# Mutations in a minibinder against an Oceanobacillus glutaredoxin-like protein

Target, a glutaredoxin-like protein from Oceanobacillus: MSKNNVWVYISEDNKDCERVLNLLDKKNVPYEVKNVTKHPENKKEMQKHGIYGTPATFIGDENNLILGYQEEKLNLMLGVLDKNYLLNTDADPDA

Starting binder, 93 residues: GLSFSSSHKYIRTKSEVKKLAKVFKKLEKKVAKGEKVTAKDLKKFLKKEGLDDYGSYFVSAMELFGETYSEKSNKFIIFESNLIHNPLEFLLQ

The binder's first strand paired with the target strand at L65, and its first helix reached target K73. Its third helix lay across the target's I51–T54 loop, L67 and Q70. All structures and mutation effects were computed predictions, and none was measured.

Each design was compared with the working design, the best up to that point. All mutations were in the binder.

## K14A/Y54A/L64V

K14A/Y54A/L64V was predicted to bind worse and was dropped. No reliable pose emerged. Binder Y54 had touched target L67 and hydrogen-bonded to Q70 and K73, while binder L64 had rested against target S11 and V36. Binder K14 had no stable partner. Shrinking either contacting side chain could have been responsible.

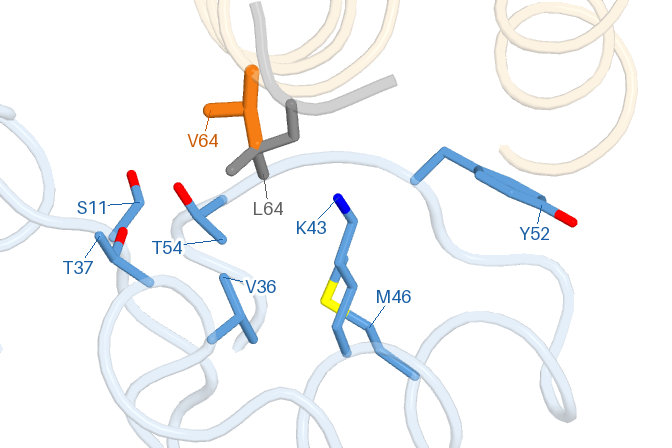
L64V near target S11, V36 and K43, with the old side chain gray, the new one orange and target residues blue. The close-ups each come from a single predicted structure, whose polar contacts are dashed; the discussion ignores those that don't recur across predictions.

## Y54F/L64Q/L91F

Y54F/L64Q/L91F was also predicted to bind worse, with an uncertain pose, and was discarded. It removed binder Y54's hydroxyl, put a polar amide where leucine had met target V36, and enlarged the residue beside target L67. These effects could not be separated.

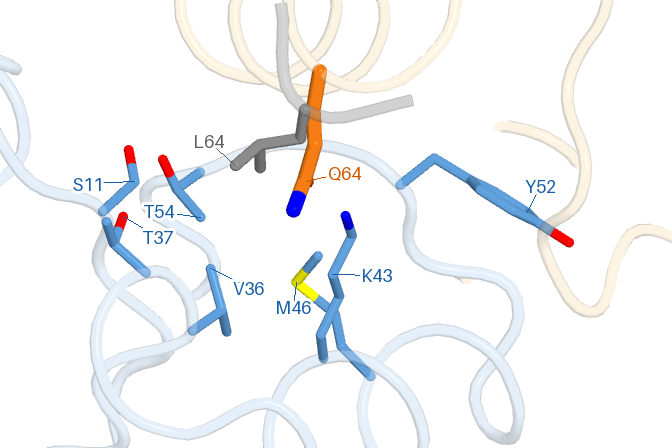
L64Q, overlaid on the earlier pose, near target S11, V36 and K43.

## Y54K

Y54K alone weakened predicted binding and was not kept. The binder could not be placed reliably. Lysine lacked the ring that had met target L67 and Q70, and its positive charge may have been unwelcome near target K73.

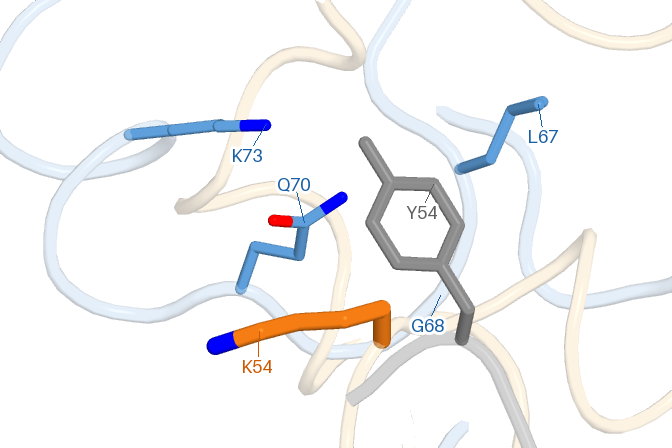
Y54K, overlaid on the earlier pose, near target L67, Q70 and K73.

## Y54V

Y54V was predicted to bind worse, again without a dependable pose, so the starting sequence stayed. Valine is short and offers no side-chain hydrogen bonds. Together, the replacements suggested that the site suited tyrosine's combination of ring and hydroxyl.

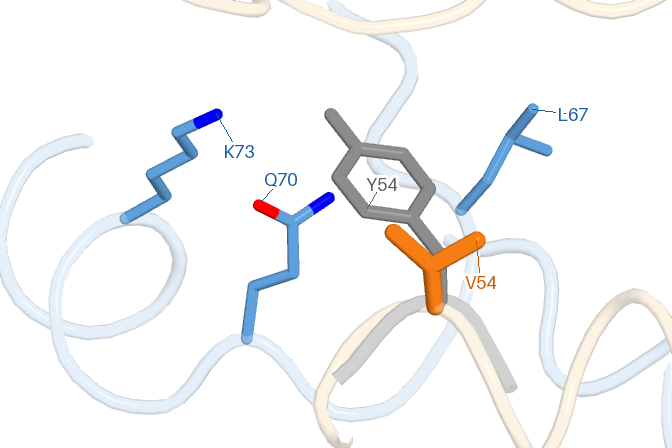
Y54V near target L67, Q70 and K73.

## K9S

K9S was predicted to bind better and became the working design. Binder K9 had hydrogen-bonded to the backbones of target H49 and L65, whereas serine only grazed N63 and L65. The pose shifted, and binder F90 left target Y52. These lost contacts did not explain the gain.

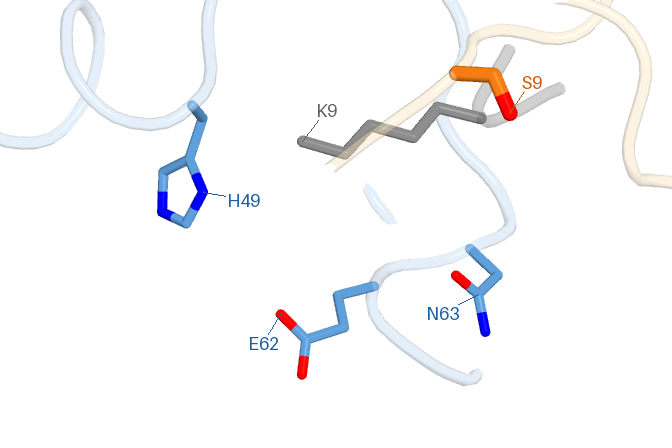
K9S near target H49, E62 and N63.

## H8V/S9K/I11V

H8V/S9K/I11V improved predicted binding and was carried forward. Binder H8 had hydrogen-bonded to target H49 and E62; valine instead met the nonpolar F58 and L65. The restored binder K9 formed a salt bridge with target E62 and backbone hydrogen bonds with N63 and L65. Binder V11 kept isoleucine's contacts and added target N64. Fuller strand pairing plausibly helped, though no mutation could be credited alone.

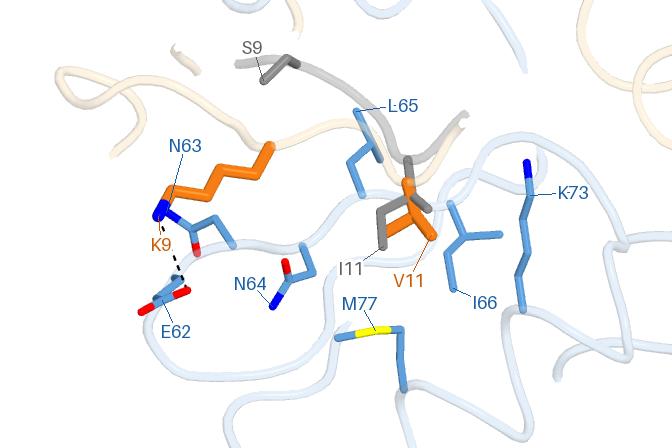
I11V and S9K along target E62–I66, K73 and M77.

## F65Y/H85K/E89K

F65Y/H85K/E89K left predicted binding about the same and was not adopted. Binder F65 had touched target K43, M46, Q47 and Y52, while tyrosine retained only Y52, suggesting that the other contacts were dispensable here. Binder positions 85 and 89 had no lasting target contact before or after.

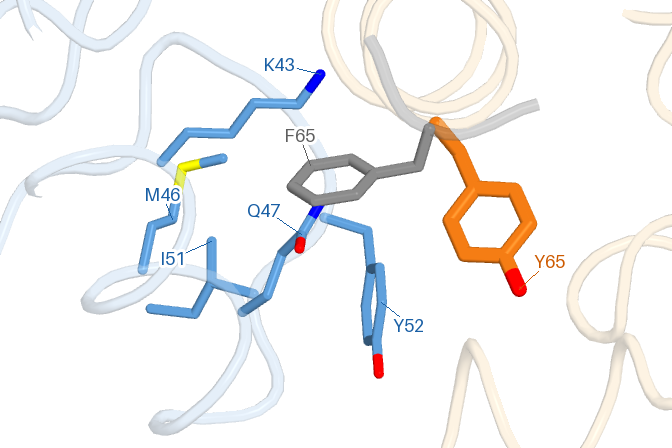
F65Y near target K43, M46, Q47 and Y52.

## L2H/E16M/Y57L

L2H/E16M/Y57L was predicted to bind far worse and was rejected. Its pose was unresolved. Methionine could not replace binder E16's salt bridge to target K73. Leucine lacked the ring and hydroxyl of binder Y57, which had contacted target I51, G53, T54 and L67 and hydrogen-bonded to the Y52 backbone. Either loss could have mattered; binder L2 had no stable contact.

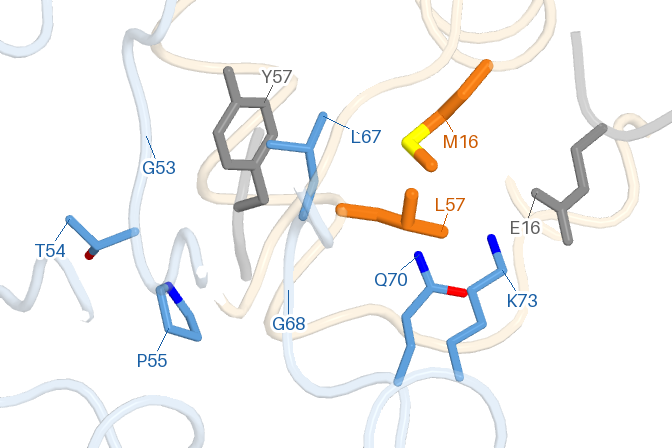
Y57L and E16M, overlaid on the earlier pose, near target G53, T54, L67 and K73.

## R12Q/E16D/F76L

Predicted binding was far worse for R12Q/E16D/F76L, which gave no trustworthy pose and was dropped. Aspartate kept binder E16's charge but may have been too short to reach target K73. Binder R12 had only brushed target L67 and K73, and binder F76 had no persistent contact, although effects on the binder's fold remained possible.

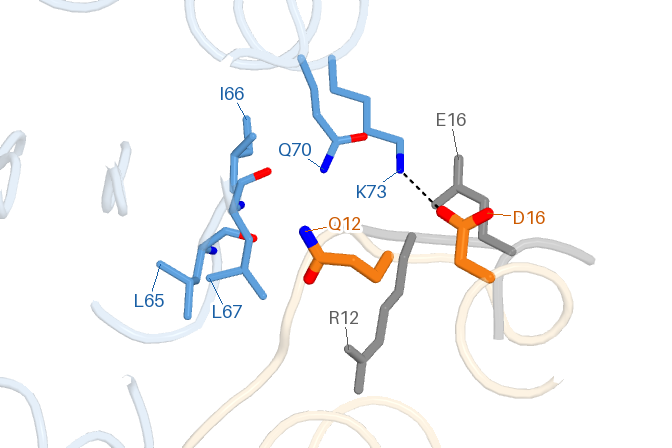
R12Q and E16D near target L67, Q70 and K73.

## G1M/Y57I/F65V

G1M/Y57I/F65V was likewise predicted to bind far worse and was set aside. No credible pose was found. Binder G1 had no regular partner, but the other mutations removed both rings flanking target Y52. Smaller, β-branched side chains may have filled that surface poorly and suited the helix less well.

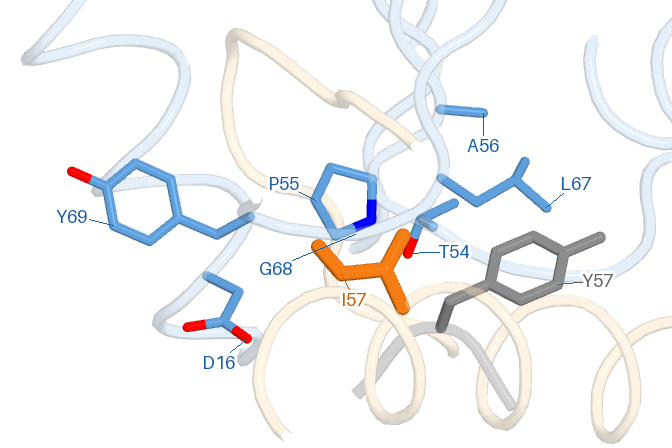
Y57I, overlaid on the earlier pose, near target T54, P55 and L67.

## L64M/F65Y/S81A

L64M/F65Y/S81A was predicted to bind better and replaced the working design. At binder position 64, methionine gave up leucine's contact with target S11 and backbone hydrogen bond to K43, lying against V36, K43 and Y52. Binder Y65 again touched only target Y52, and position 81 remained out of contact.

The pose shifted, bringing new hydrogen bonds from binder T68 to target Q47 and from binder Y69 to target Y52. Binder Y57 lost its bond to the target Y52 backbone, and binder S56 its packing against target D16. Flexible methionine may have let the helix resettle, but its contribution was not isolated.

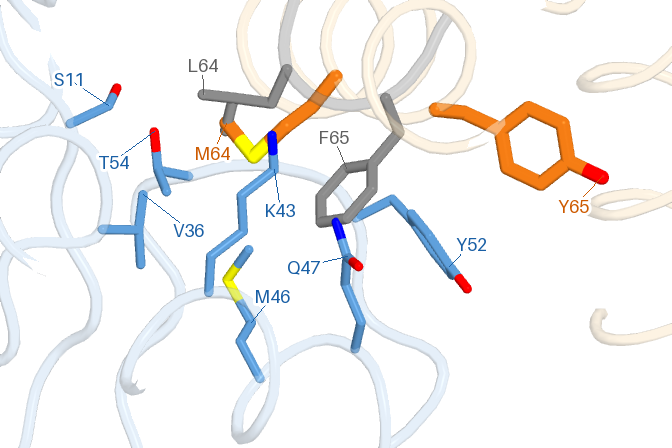
L64M and F65Y near target V36, K43, Q47 and Y52.

## Y65M

Y65M was predicted to bind worse, so tyrosine was retained. Methionine still touched target Y52, but binder M64 lost that contact and binder T68 separated from target Q47. An aromatic ring here may have helped to position its neighbors.

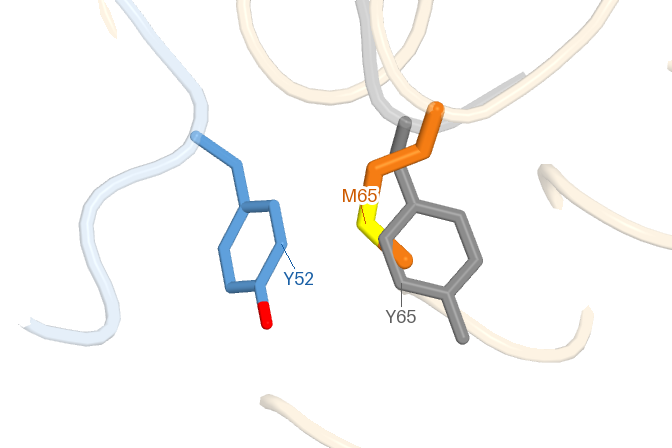
Y65M beside target Y52.

## Y10F/V11I/L83M

Y10F/V11I/L83M made predicted binding far worse and was discarded. Binder F10 kept tyrosine's contacts with target L65 and L67. Binder I11 kept valine's backbone bonds but lost its packing against target K73 and M77, and position 83 no longer grazed target G50. The pose moved, costing binder K9 its backbone bond to target N63 and binder M64 its contact with target Y52. These conservative changes apparently disturbed the fit, but no single cause was identifiable.

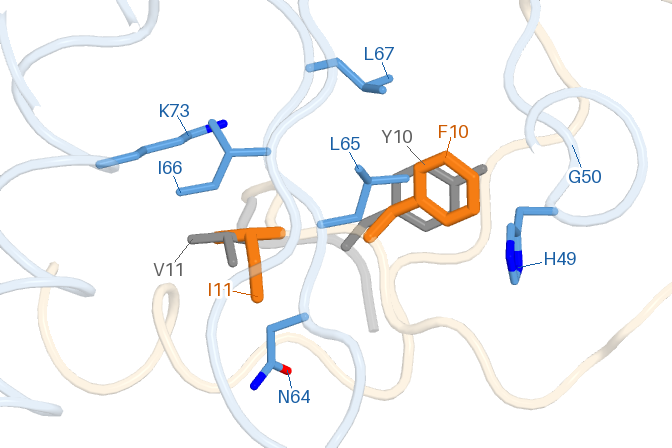
V11I and Y10F near target N64–L67 and K73.

## F4S/K9Y/F58Y

F4S/K9Y/F58Y was predicted to bind better and became the working design. Binder Y9 gave up lysine's salt bridge to target E62 but preserved the backbone bonds to N63 and L65. Previously out of contact, binder positions 4 and 58 now lightly touched target K48/H49 and L67, respectively. Binder V11 lost its packing against target K73, while binder L2 settled against target W7, H49 and F58. This new, largely nonpolar contact may have driven the gain.

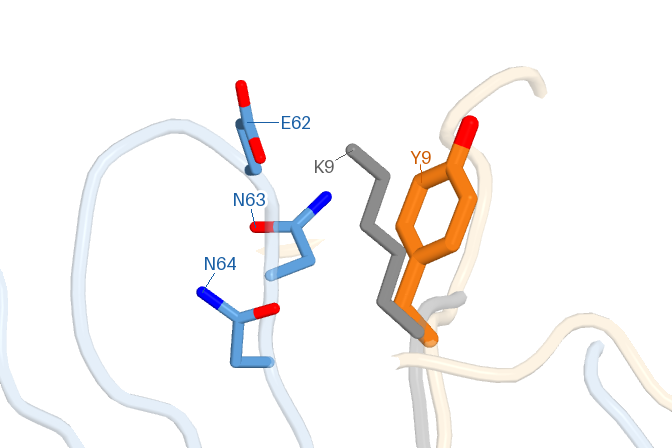
K9Y near target E62, N63 and N64.

## T68V

T68V alone was predicted to bind far worse and was rejected. The pose became uncertain. Binder T68 had touched target Q47 and Y52 and hydrogen-bonded to Q47. Valine has nearly the same shape but no hydroxyl, which pointed to that hydrogen bond as important.

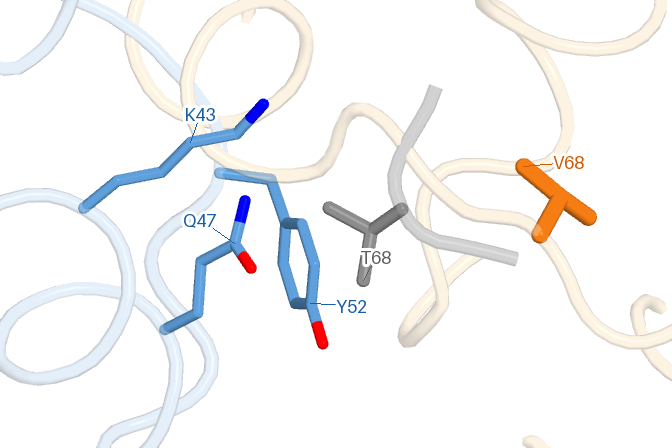
T68V, overlaid on the earlier pose, near target K43, Q47 and Y52.

## Y9K/Y10V/L83F

Y9K/Y10V/L83F was predicted to bind worse and was not kept. Binder K9 regained the salt bridge to target E62, binder V10 still touched target L65 and L67, and position 83 lost its slight contact with target G50. Binder V11 again lay against target K73, but binder L2 left target H49 and F58, and binder S3 lost its backbone bond to H49. The loosened N-terminus may have outweighed the recovered contacts.

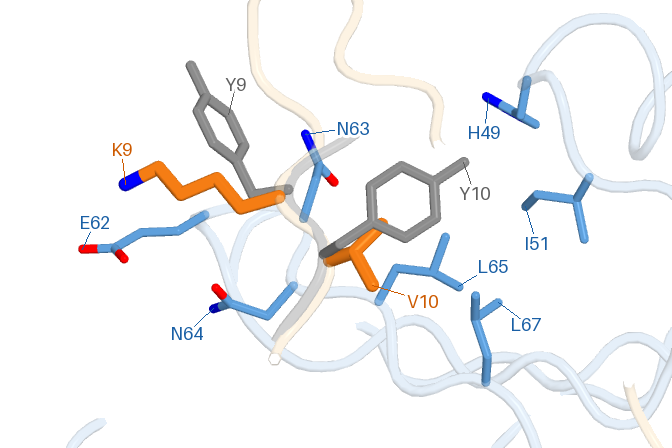
Y9K and Y10V near target H49, E62, L65 and L67.

## S7N/Y69F/L83F

Predicted binding was far worse with S7N/Y69F/L83F, which was dropped. Binder N7 kept serine's backbone bond to target N63, and binder F83 gained packing against target G50 and Y52. Lacking a hydroxyl, binder F69 lost both the hydrogen bond and the packing with target Y52, a plausible cause. Despite some gains elsewhere, binder S6 and V8 also left target H49, and binder Y54 lost its bond to target Q70.

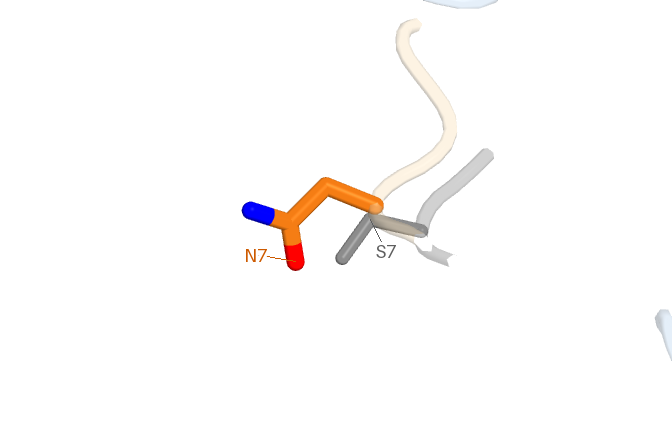
S7N, with no target residue close enough to be drawn.

## Y10V

Y10V alone was predicted to bind far worse, leaving the working design unchanged. Valine still touched target L65 and L67, and binder Y57 and M64 gained contacts with target Y52 and G53, respectively. However, binder L2 detached from target W7, H49 and F58. Both Y10V designs loosened this residue, suggesting that tyrosine indirectly supported the N-terminus.

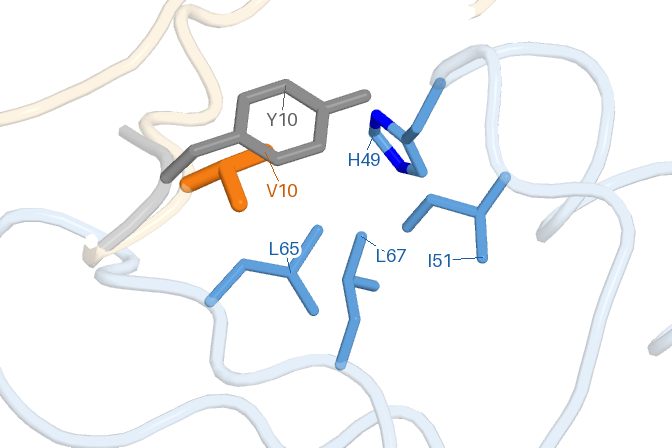
Y10V near target H49, I51, L65 and L67.

## Final design and the target's preferences

The best design carried F4S/H8V/K9Y/I11V/F58Y/L64M/F65Y/S81A. It had a confidently modelled interface and was predicted to bind far better than the start.

Final sequence: GLSSSSSVYYVRTKSEVKKLAKVFKKLEKKVAKGEKVTAKDLKKFLKKEGLDDYGSYYVSAMEMYGETYSEKSNKFIIFEANLIHNPLEFLLQ

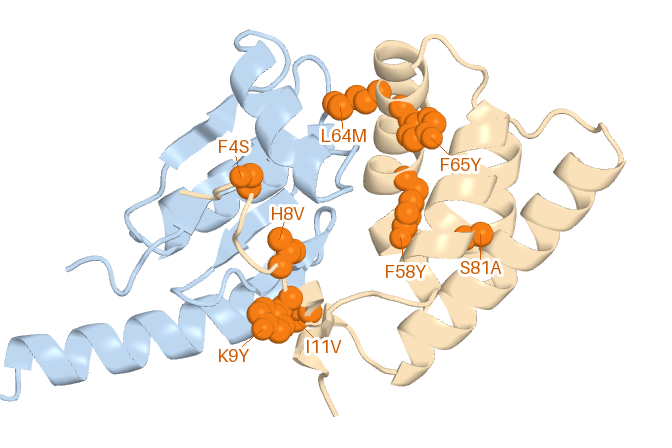
The final complex, with the target pale blue, the binder pale orange and side chains differing from the start as orange spheres.

The predictions favored backbone pairing of binder positions 9 and 11 with target N63 and L65, with tyrosine at binder position 10. A salt bridge to target E62 was dispensable. Nonpolar binder L2 and V8 covered the patch around target H49 and F58, and designs that loosened this cover fared worse.

Near target Q70 and K73, the predictions favored tyrosine at binder position 54 and, less certainly, glutamate at 16. Around target Y52, they favored an aromatic ring at binder position 65 and, on evidence from combined mutations only, tyrosines at 57 and 69 and methionine at 64. Target Q47 was best served by the hydroxyl of binder T68.

The changes to avoid were replacing these aromatic rings with aliphatic side chains, removing hydrogen-bonding hydroxyls and, possibly, shortening or neutralizing the acidic side chain facing target K73.